The binder covered an exposed β-sheet face, with its neighbouring loops and a helix, on a TonB family C-terminal domain-containing protein from Flavobacteriaceae. All structures and shifts in binding described here came from computation, not experiment.

Target: MKYIYLLTLLFLSANSFSQEEKEVKKAIIKSNDSLNGKEIDVPFSIIEDIPIAPGCESVEKNKRMECFNAYMTEHIQKHFKYPKAAAKKNIQGKVLVTFIINKDGFVEQIETNGGHELLRQEAYRIIDNLPQFRPGLLRGKPVKVQYGLPITFRLR

Starting 74-residue minibinder: EEEEKEEKRRLILALMKELEALMRELQERNGDDDPVVIFFHFFYNQMKQFDDDELDIAINWLENQIKKIKKELQ

Each mutant was compared with the parent sequence, the best design up to that point. Changed residues belong to the binder, and their contact partners to the target.

## Positions 10 and 51

The first mutant had glutamine in place of Arg10, which lacked a steady contact, and serine in place of Asp51, which formed a salt bridge with target Lys94. It underperformed badly in silico, with no reliable pose. Losing the charge pair was the likelier cause.

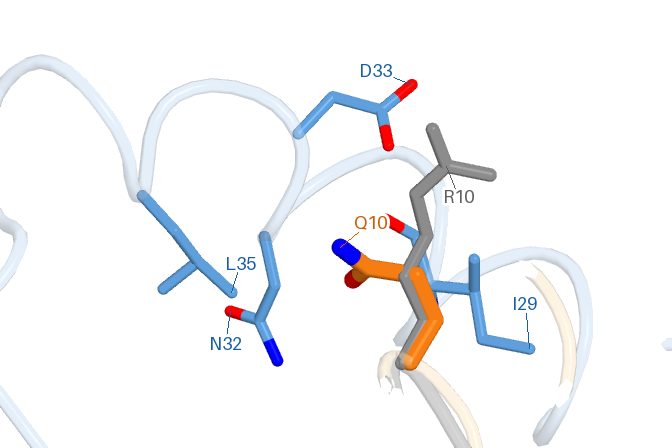
Gln10 (orange) and the old arginine (gray) on the parent's pose, with target Ile29, Asn32, Asp33 and Leu35 (blue). The close-ups each come from a single predicted structure, whose polar contacts are dashed; a bond that most other predictions lack is treated as absent in the text.

## Positions 10, 13, 38 and 43

Glutamate replaced Arg10, serine Leu13, valine Ile38 and asparagine Phe43. Leu13 and Ile38 had only grazed the target, while Phe43 lay against Gly148. Predicted binding was far poorer and no convincing complex emerged, perhaps because too much hydrophobic surface was lost.

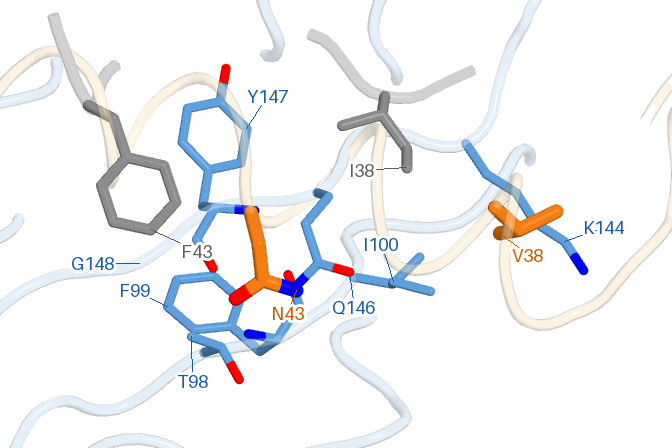
Val38 and Asn43 on the parent's pose, with target Gln146, Tyr147 and Gly148.

## Positions 42 and 43

Asparagine stood in place of Phe42, which contacted target Met65, Phe68 and Tyr147, and methionine in place of Phe43. The pair was expected to reduce affinity sharply. With no dependable pose, neither change could be singled out.

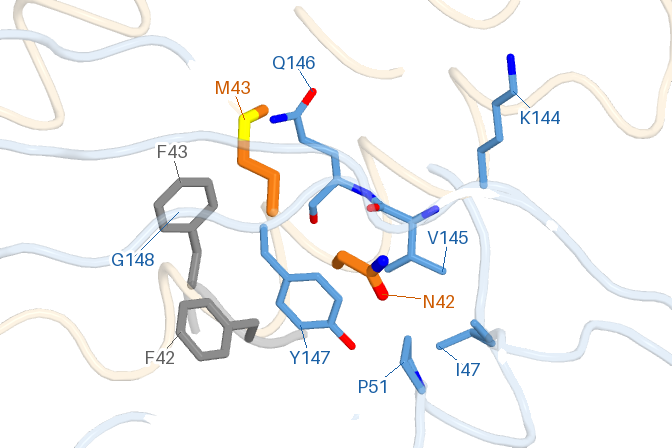
Asn42 and Met43 on the parent's pose, with target Gln146, Tyr147 and Gly148.

## Positions 13, 39 and 61

Phenylalanine replaced Leu13 and methionine Phe39, both then marginal contacts, and threonine replaced Trp61, which covered target Leu96, Thr98, Asn113 and Gln146. This was a much poorer predicted binder, without a settled pose. Threonine probably could not span the sheet as the indole had.

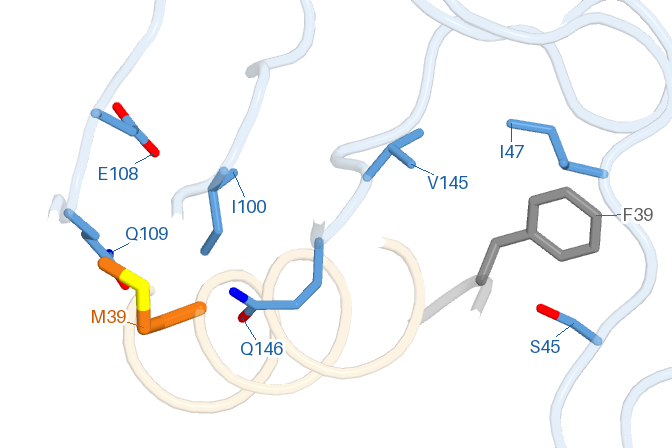
Met39 on the parent's pose, with target Ile47, Val145 and Gln146.

## Positions 20, 42, 43 and 51

This mutant had aspartate in place of Glu20, which hydrogen-bonded to the backbone of target Phe44, plus leucine for Phe42, glutamine for Phe43 and asparagine for Asp51. It fell far behind in silico and could not be placed reliably. Several contacts, including the Lys94 salt bridge, were disturbed together.

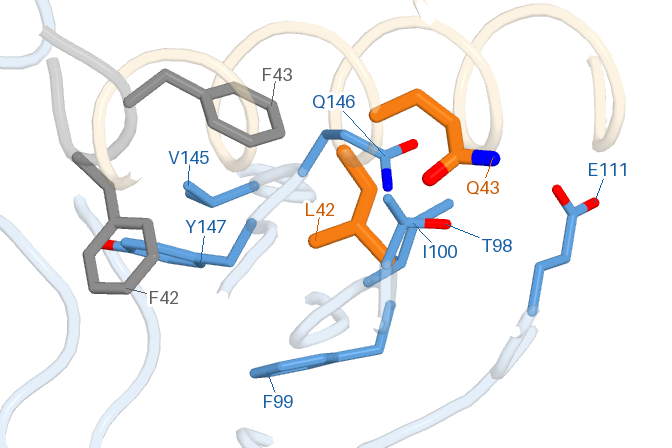
Leu42 and Gln43 on the parent's pose, with target Val145, Gln146 and Tyr147.

## Positions 53 and 57

Glutamate replaced Asp53, which brushed target Lys94, and leucine replaced Ile57, which rested on Lys94, Leu96 and Asn113. The mutant outperformed in silico and became the parent sequence. In a shifted pose, Glu53 lay along Lys94, Leu57 kept Lys94 and Leu96, and binder Glu54 gained a salt bridge to Lys94. The longer acid may have enclosed that lysine better.

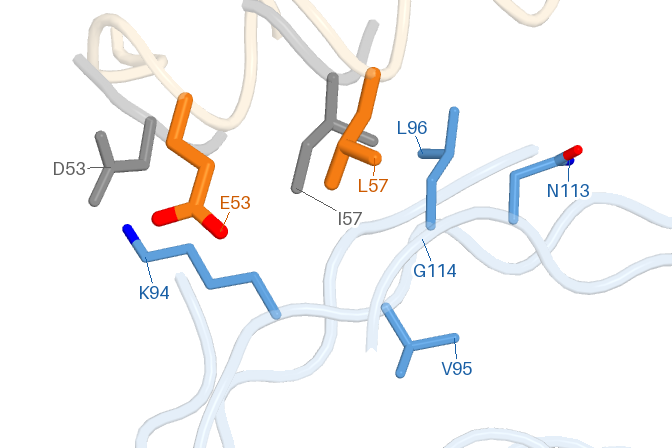
Glu53 and Leu57 with target Lys94, Val95 and Leu96.

## Positions 53 and 54

Lysine went in place of Glu53, and glutamine in place of Glu54, which paired with target Lys30 and Lys94. Expected affinity dropped steeply, and no credible pose remained. Removing two acids and adding a positive charge beside Lys94 plausibly caused repulsion.

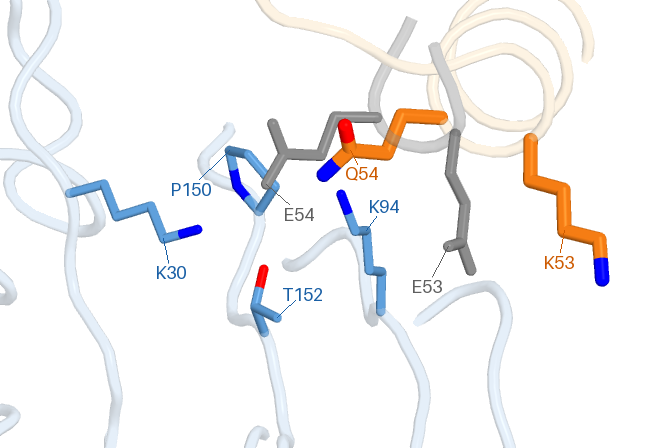
Lys53 and Gln54 with target Lys30, Lys94 and Pro150.

## Positions 40 and 50

Arginine replaced Phe40, which contacted target Pro43 and Phe44, and histidine replaced Phe50, which lay on Pro150. Predicted binding was about level, so the parent sequence stayed. Arg40 found no steady partner, while His50 kept Pro150, suggesting that another flat ring could serve there.

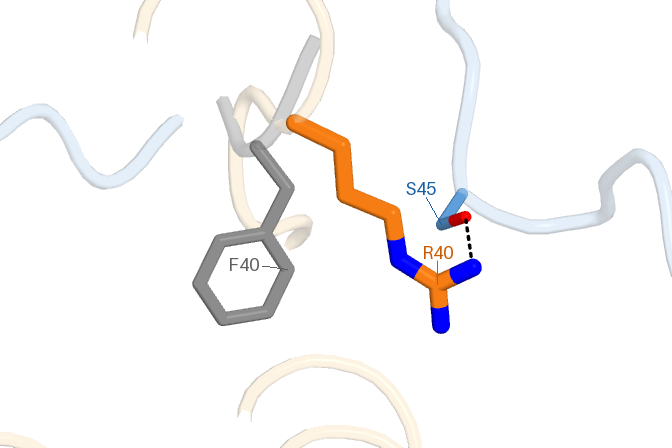
Arg40 with target Ser45, the old binder overlaid on the new pose.

## Positions 33, 40 and 43

Glutamate stood in place of Asp33, which grazed target Lys141, with methionine for Phe40 and leucine for Phe43. The mutant performed comparably in silico and was not kept. Glu33 had no steady contact, but Met40 held Phe44 and Leu43 held Gly148, so aliphatic side chains apparently sufficed.

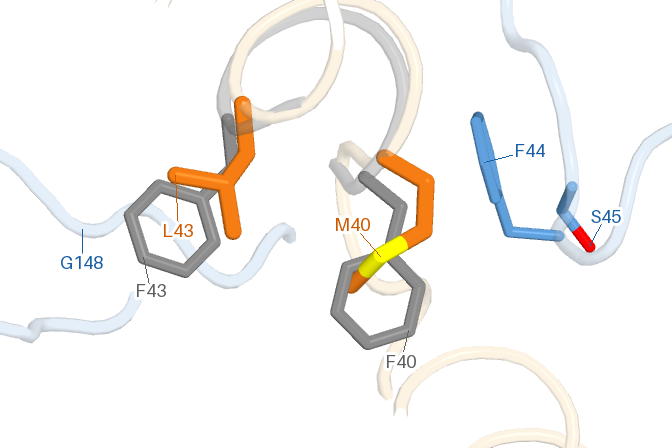
Met40 and Leu43 with target Phe44 and Gly148, the old binder overlaid on the new pose.

## Positions 35, 42 and 50

Glutamate replaced Pro35, which skimmed target Lys144; glycine replaced Phe42, then resting on Tyr147; and tryptophan replaced Phe50, on Pro150. This better predicted binder became the parent sequence. Glu35 and Gly42 made only faint contacts, Trp50 kept Pro150, and the shifted pose let binder Trp61 hydrogen-bond to Glu111. A broader ring on the proline may have helped, though no change was tested alone.

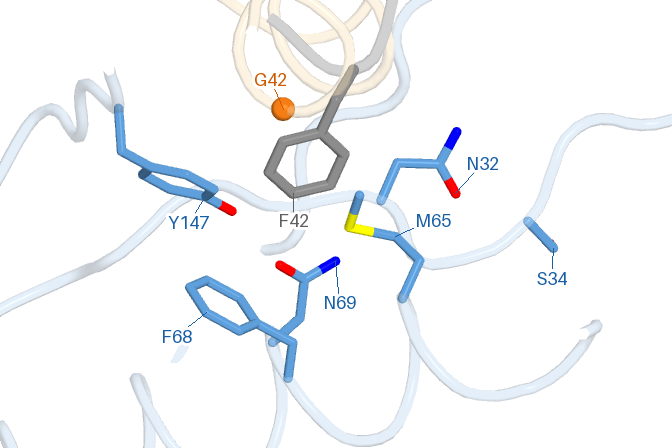
Gly42 with target Met65, Phe68 and Tyr147.

## Positions 13, 33, 45 and 57

Methionine replaced Leu13, now on target Phe44; glutamine the unengaged Asp33; histidine Asn45, on Leu35; and serine Leu57, on Lys94 and Leu96. The mutant underperformed heavily in silico, its placement uncertain. Small, polar serine may have left Leu96 uncovered.

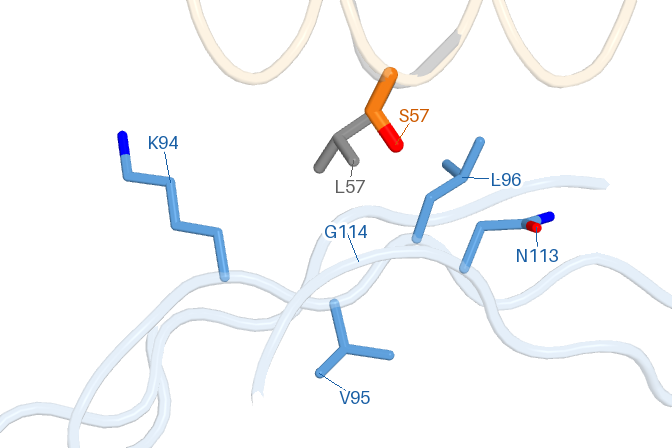
Ser57 on the parent's pose, with target Lys94, Val95 and Leu96.

## Positions 41, 46, 49 and 54

Glutamate went in place of His41, which contacted target Ile46 and Met65; methionine in place of the lightly engaged Gln46; lysine in place of the free Gln49; and glutamine in place of Glu54, salt-bridged to Lys94. The set was expected to enhance affinity and was carried forward.

Glu41 kept Met65, Met46 and Lys49 added little, and Gln54 still lay on Lys94 and Pro150, so an acid there was dispensable. The gain may have come from the shifted pose, in which binder Asp34 formed a salt bridge with Lys144 and Glu35 bonded to its backbone.

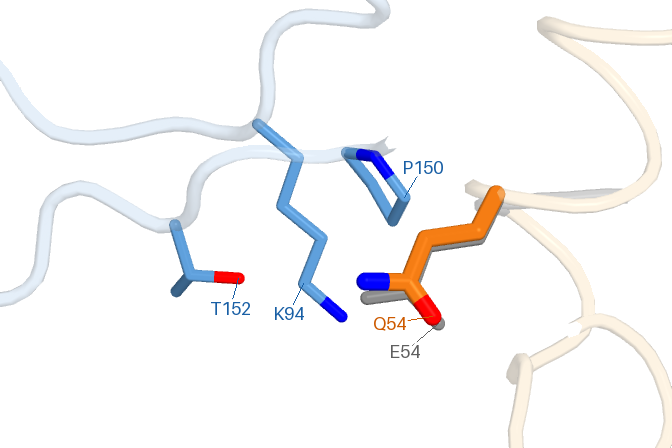
Gln54 with target Lys94 and Pro150, the old binder overlaid on the new pose.

## Positions 36, 38 and 55

Leucine replaced Val36, which lay on target Lys144; tryptophan Ile38, which grazed Ser45 and Gln146; and methionine the unengaged Leu55. A far poorer predicted binder resulted. Leu36 added Ile100 and Gln146, and Trp38 met Gln146, but binder Trp61 lost that residue. Extra bulk, replacing strand-favoring β-branched residues, may have displaced the binder.

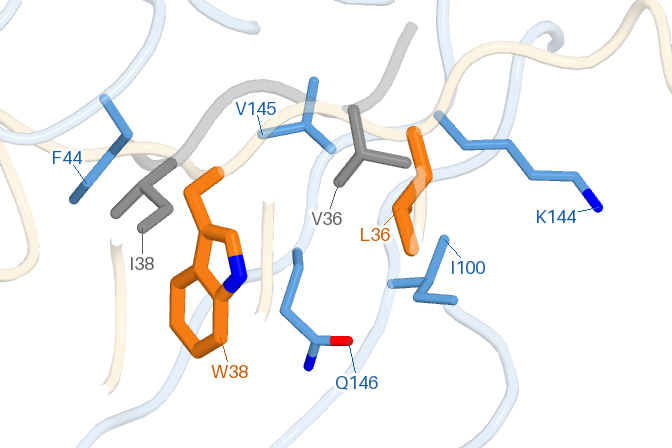
Leu36 and Trp38 with target Ile100, Lys144 and Gln146.

## Positions 15 and 39

Alanine stood in place of Leu15, which had no steady contact, and tryptophan in place of Phe39, by now nestled among target Ile47, Ile50, Pro51, Met65, Phe68, Val145 and Tyr147. The mutant outperformed in silico and took over as the parent sequence. Trp39 kept all but Met65, along with a backbone bond to Gln146, and binder Glu35 gained a salt bridge to Arg139. The indole probably filled this hydrophobic pocket more fully.

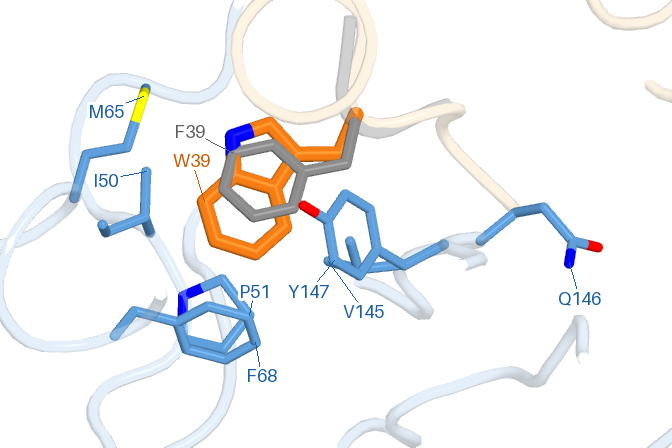
Trp39 with target Ile50, Pro51, Phe68, Val145 and Tyr147.

## Positions 17, 36, 38 and 39

Alanine replaced Lys17, which brushed target Pro43 and Phe44; tyrosine Val36, on Ile100 and Lys144; tryptophan Ile38, on Gln146; and aspartate the pocket-filling Trp39. These changes were expected to reduce affinity greatly. Ala17 met Val42 and both new rings met Gln146, but Asp39 kept only Ile50 and lost the backbone bond. A small, charged side chain likely suited the oily pocket poorly.

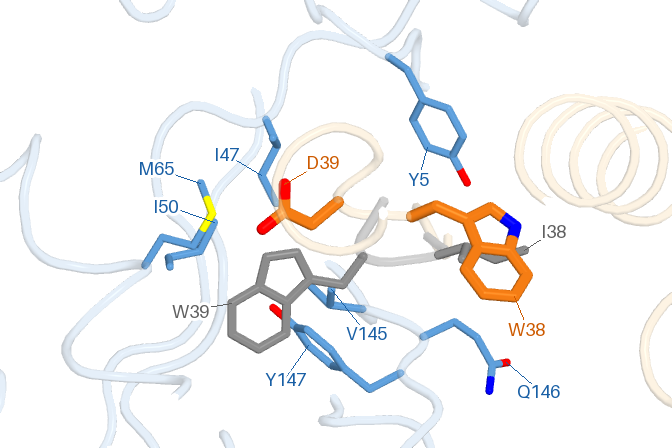
Trp38 and Asp39 with target Ile50, Gln146 and Tyr147.

## Positions 37 and 50

Serine went in place of Val37, which contacted target Ser45, Ile47 and Val143 and paired with the backbone of Lys144 and Gln146, and threonine in place of Trp50, on Pro150. Predicted binding was much poorer, with no trustworthy pose. The strand pairing and the ring contact may both have suffered.

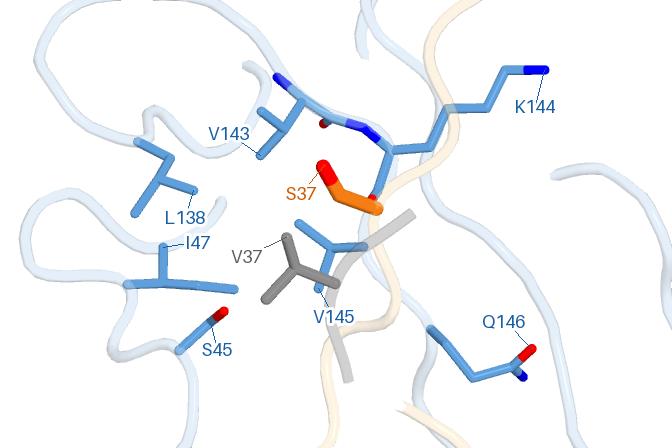
Ser37 on the parent's pose, with target Ile47, Val143 and Lys144.

## Positions 17, 35, 38 and 58

Aspartate replaced Lys17; phenylalanine Glu35, the partner of target Arg139; lysine Ile38, on Gln146; and arginine Ala58, which grazed Leu96. The mutant underperformed severely in silico and found no clear pose. A lost salt bridge and added positive charge near a lysine-bearing surface could both have contributed.

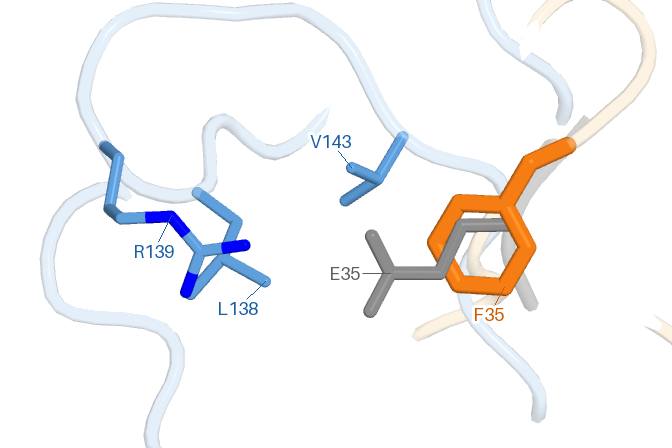
Phe35 on the parent's pose, with target Leu138, Arg139 and Val143.

## Positions 41, 51 and 53

Aspartate stood in place of Glu41, on target Met65, with serine for Asp51 and histidine for Glu53, both partners of Lys94. Expected affinity fell sharply, and the placement was unreliable. Stripping the acids from around Lys94 was the likeliest reason.

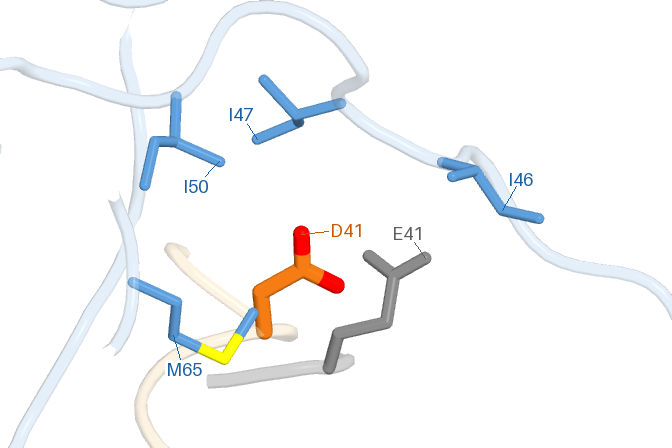
Asp41 on the parent's pose, with target Ile47, Ile50 and Met65.

## What the predictions favor

The best design was the mutant that introduced Ala15 and Trp39, a far better predicted binder than the start, with a confidently modelled interface.

Final sequence: EEEEKEEKRRLILAAMKELEALMRELQERNGDDDEVVIWFEGFYNMMKKWDDEQLDLAINWLENQIKKIKKELQ

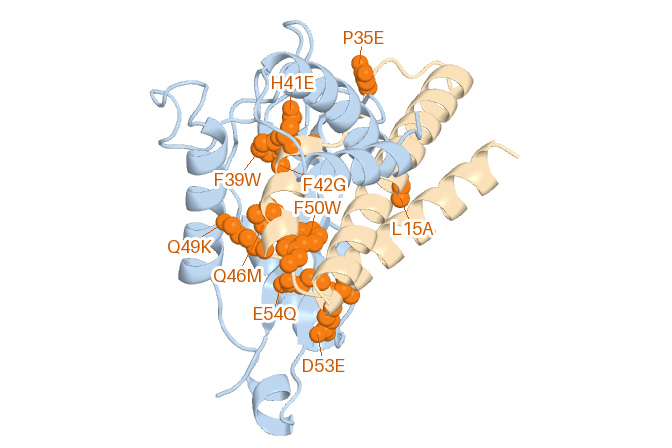
The final complex, with the target pale blue, the binder pale orange and side chains differing from the start as orange spheres.

The predictions favored a binder strand paired with the backbone of target Lys144 and Gln146, carrying β-branched residues at 36 to 38 and followed by tryptophan at 39 in the pocket between Ile50, Phe68 and Tyr147. They also favored a ring at 50 on Pro150, leucine at 57 and tryptophan at 61 over Leu96, and a hydrophobe at 43 on Gly148. Acids suited the basic edges: binder Asp34 and Glu35 faced Lys103, Lys144 and Arg139, while Asp51 and Glu53 flanked Lys94.

Mutants fared poorly in silico when they lost Asp51, put positive charge beside Lys94, crowded the strand or made these hydrophobic anchors small and polar. Since changes always came in groups, each preference remained an inference.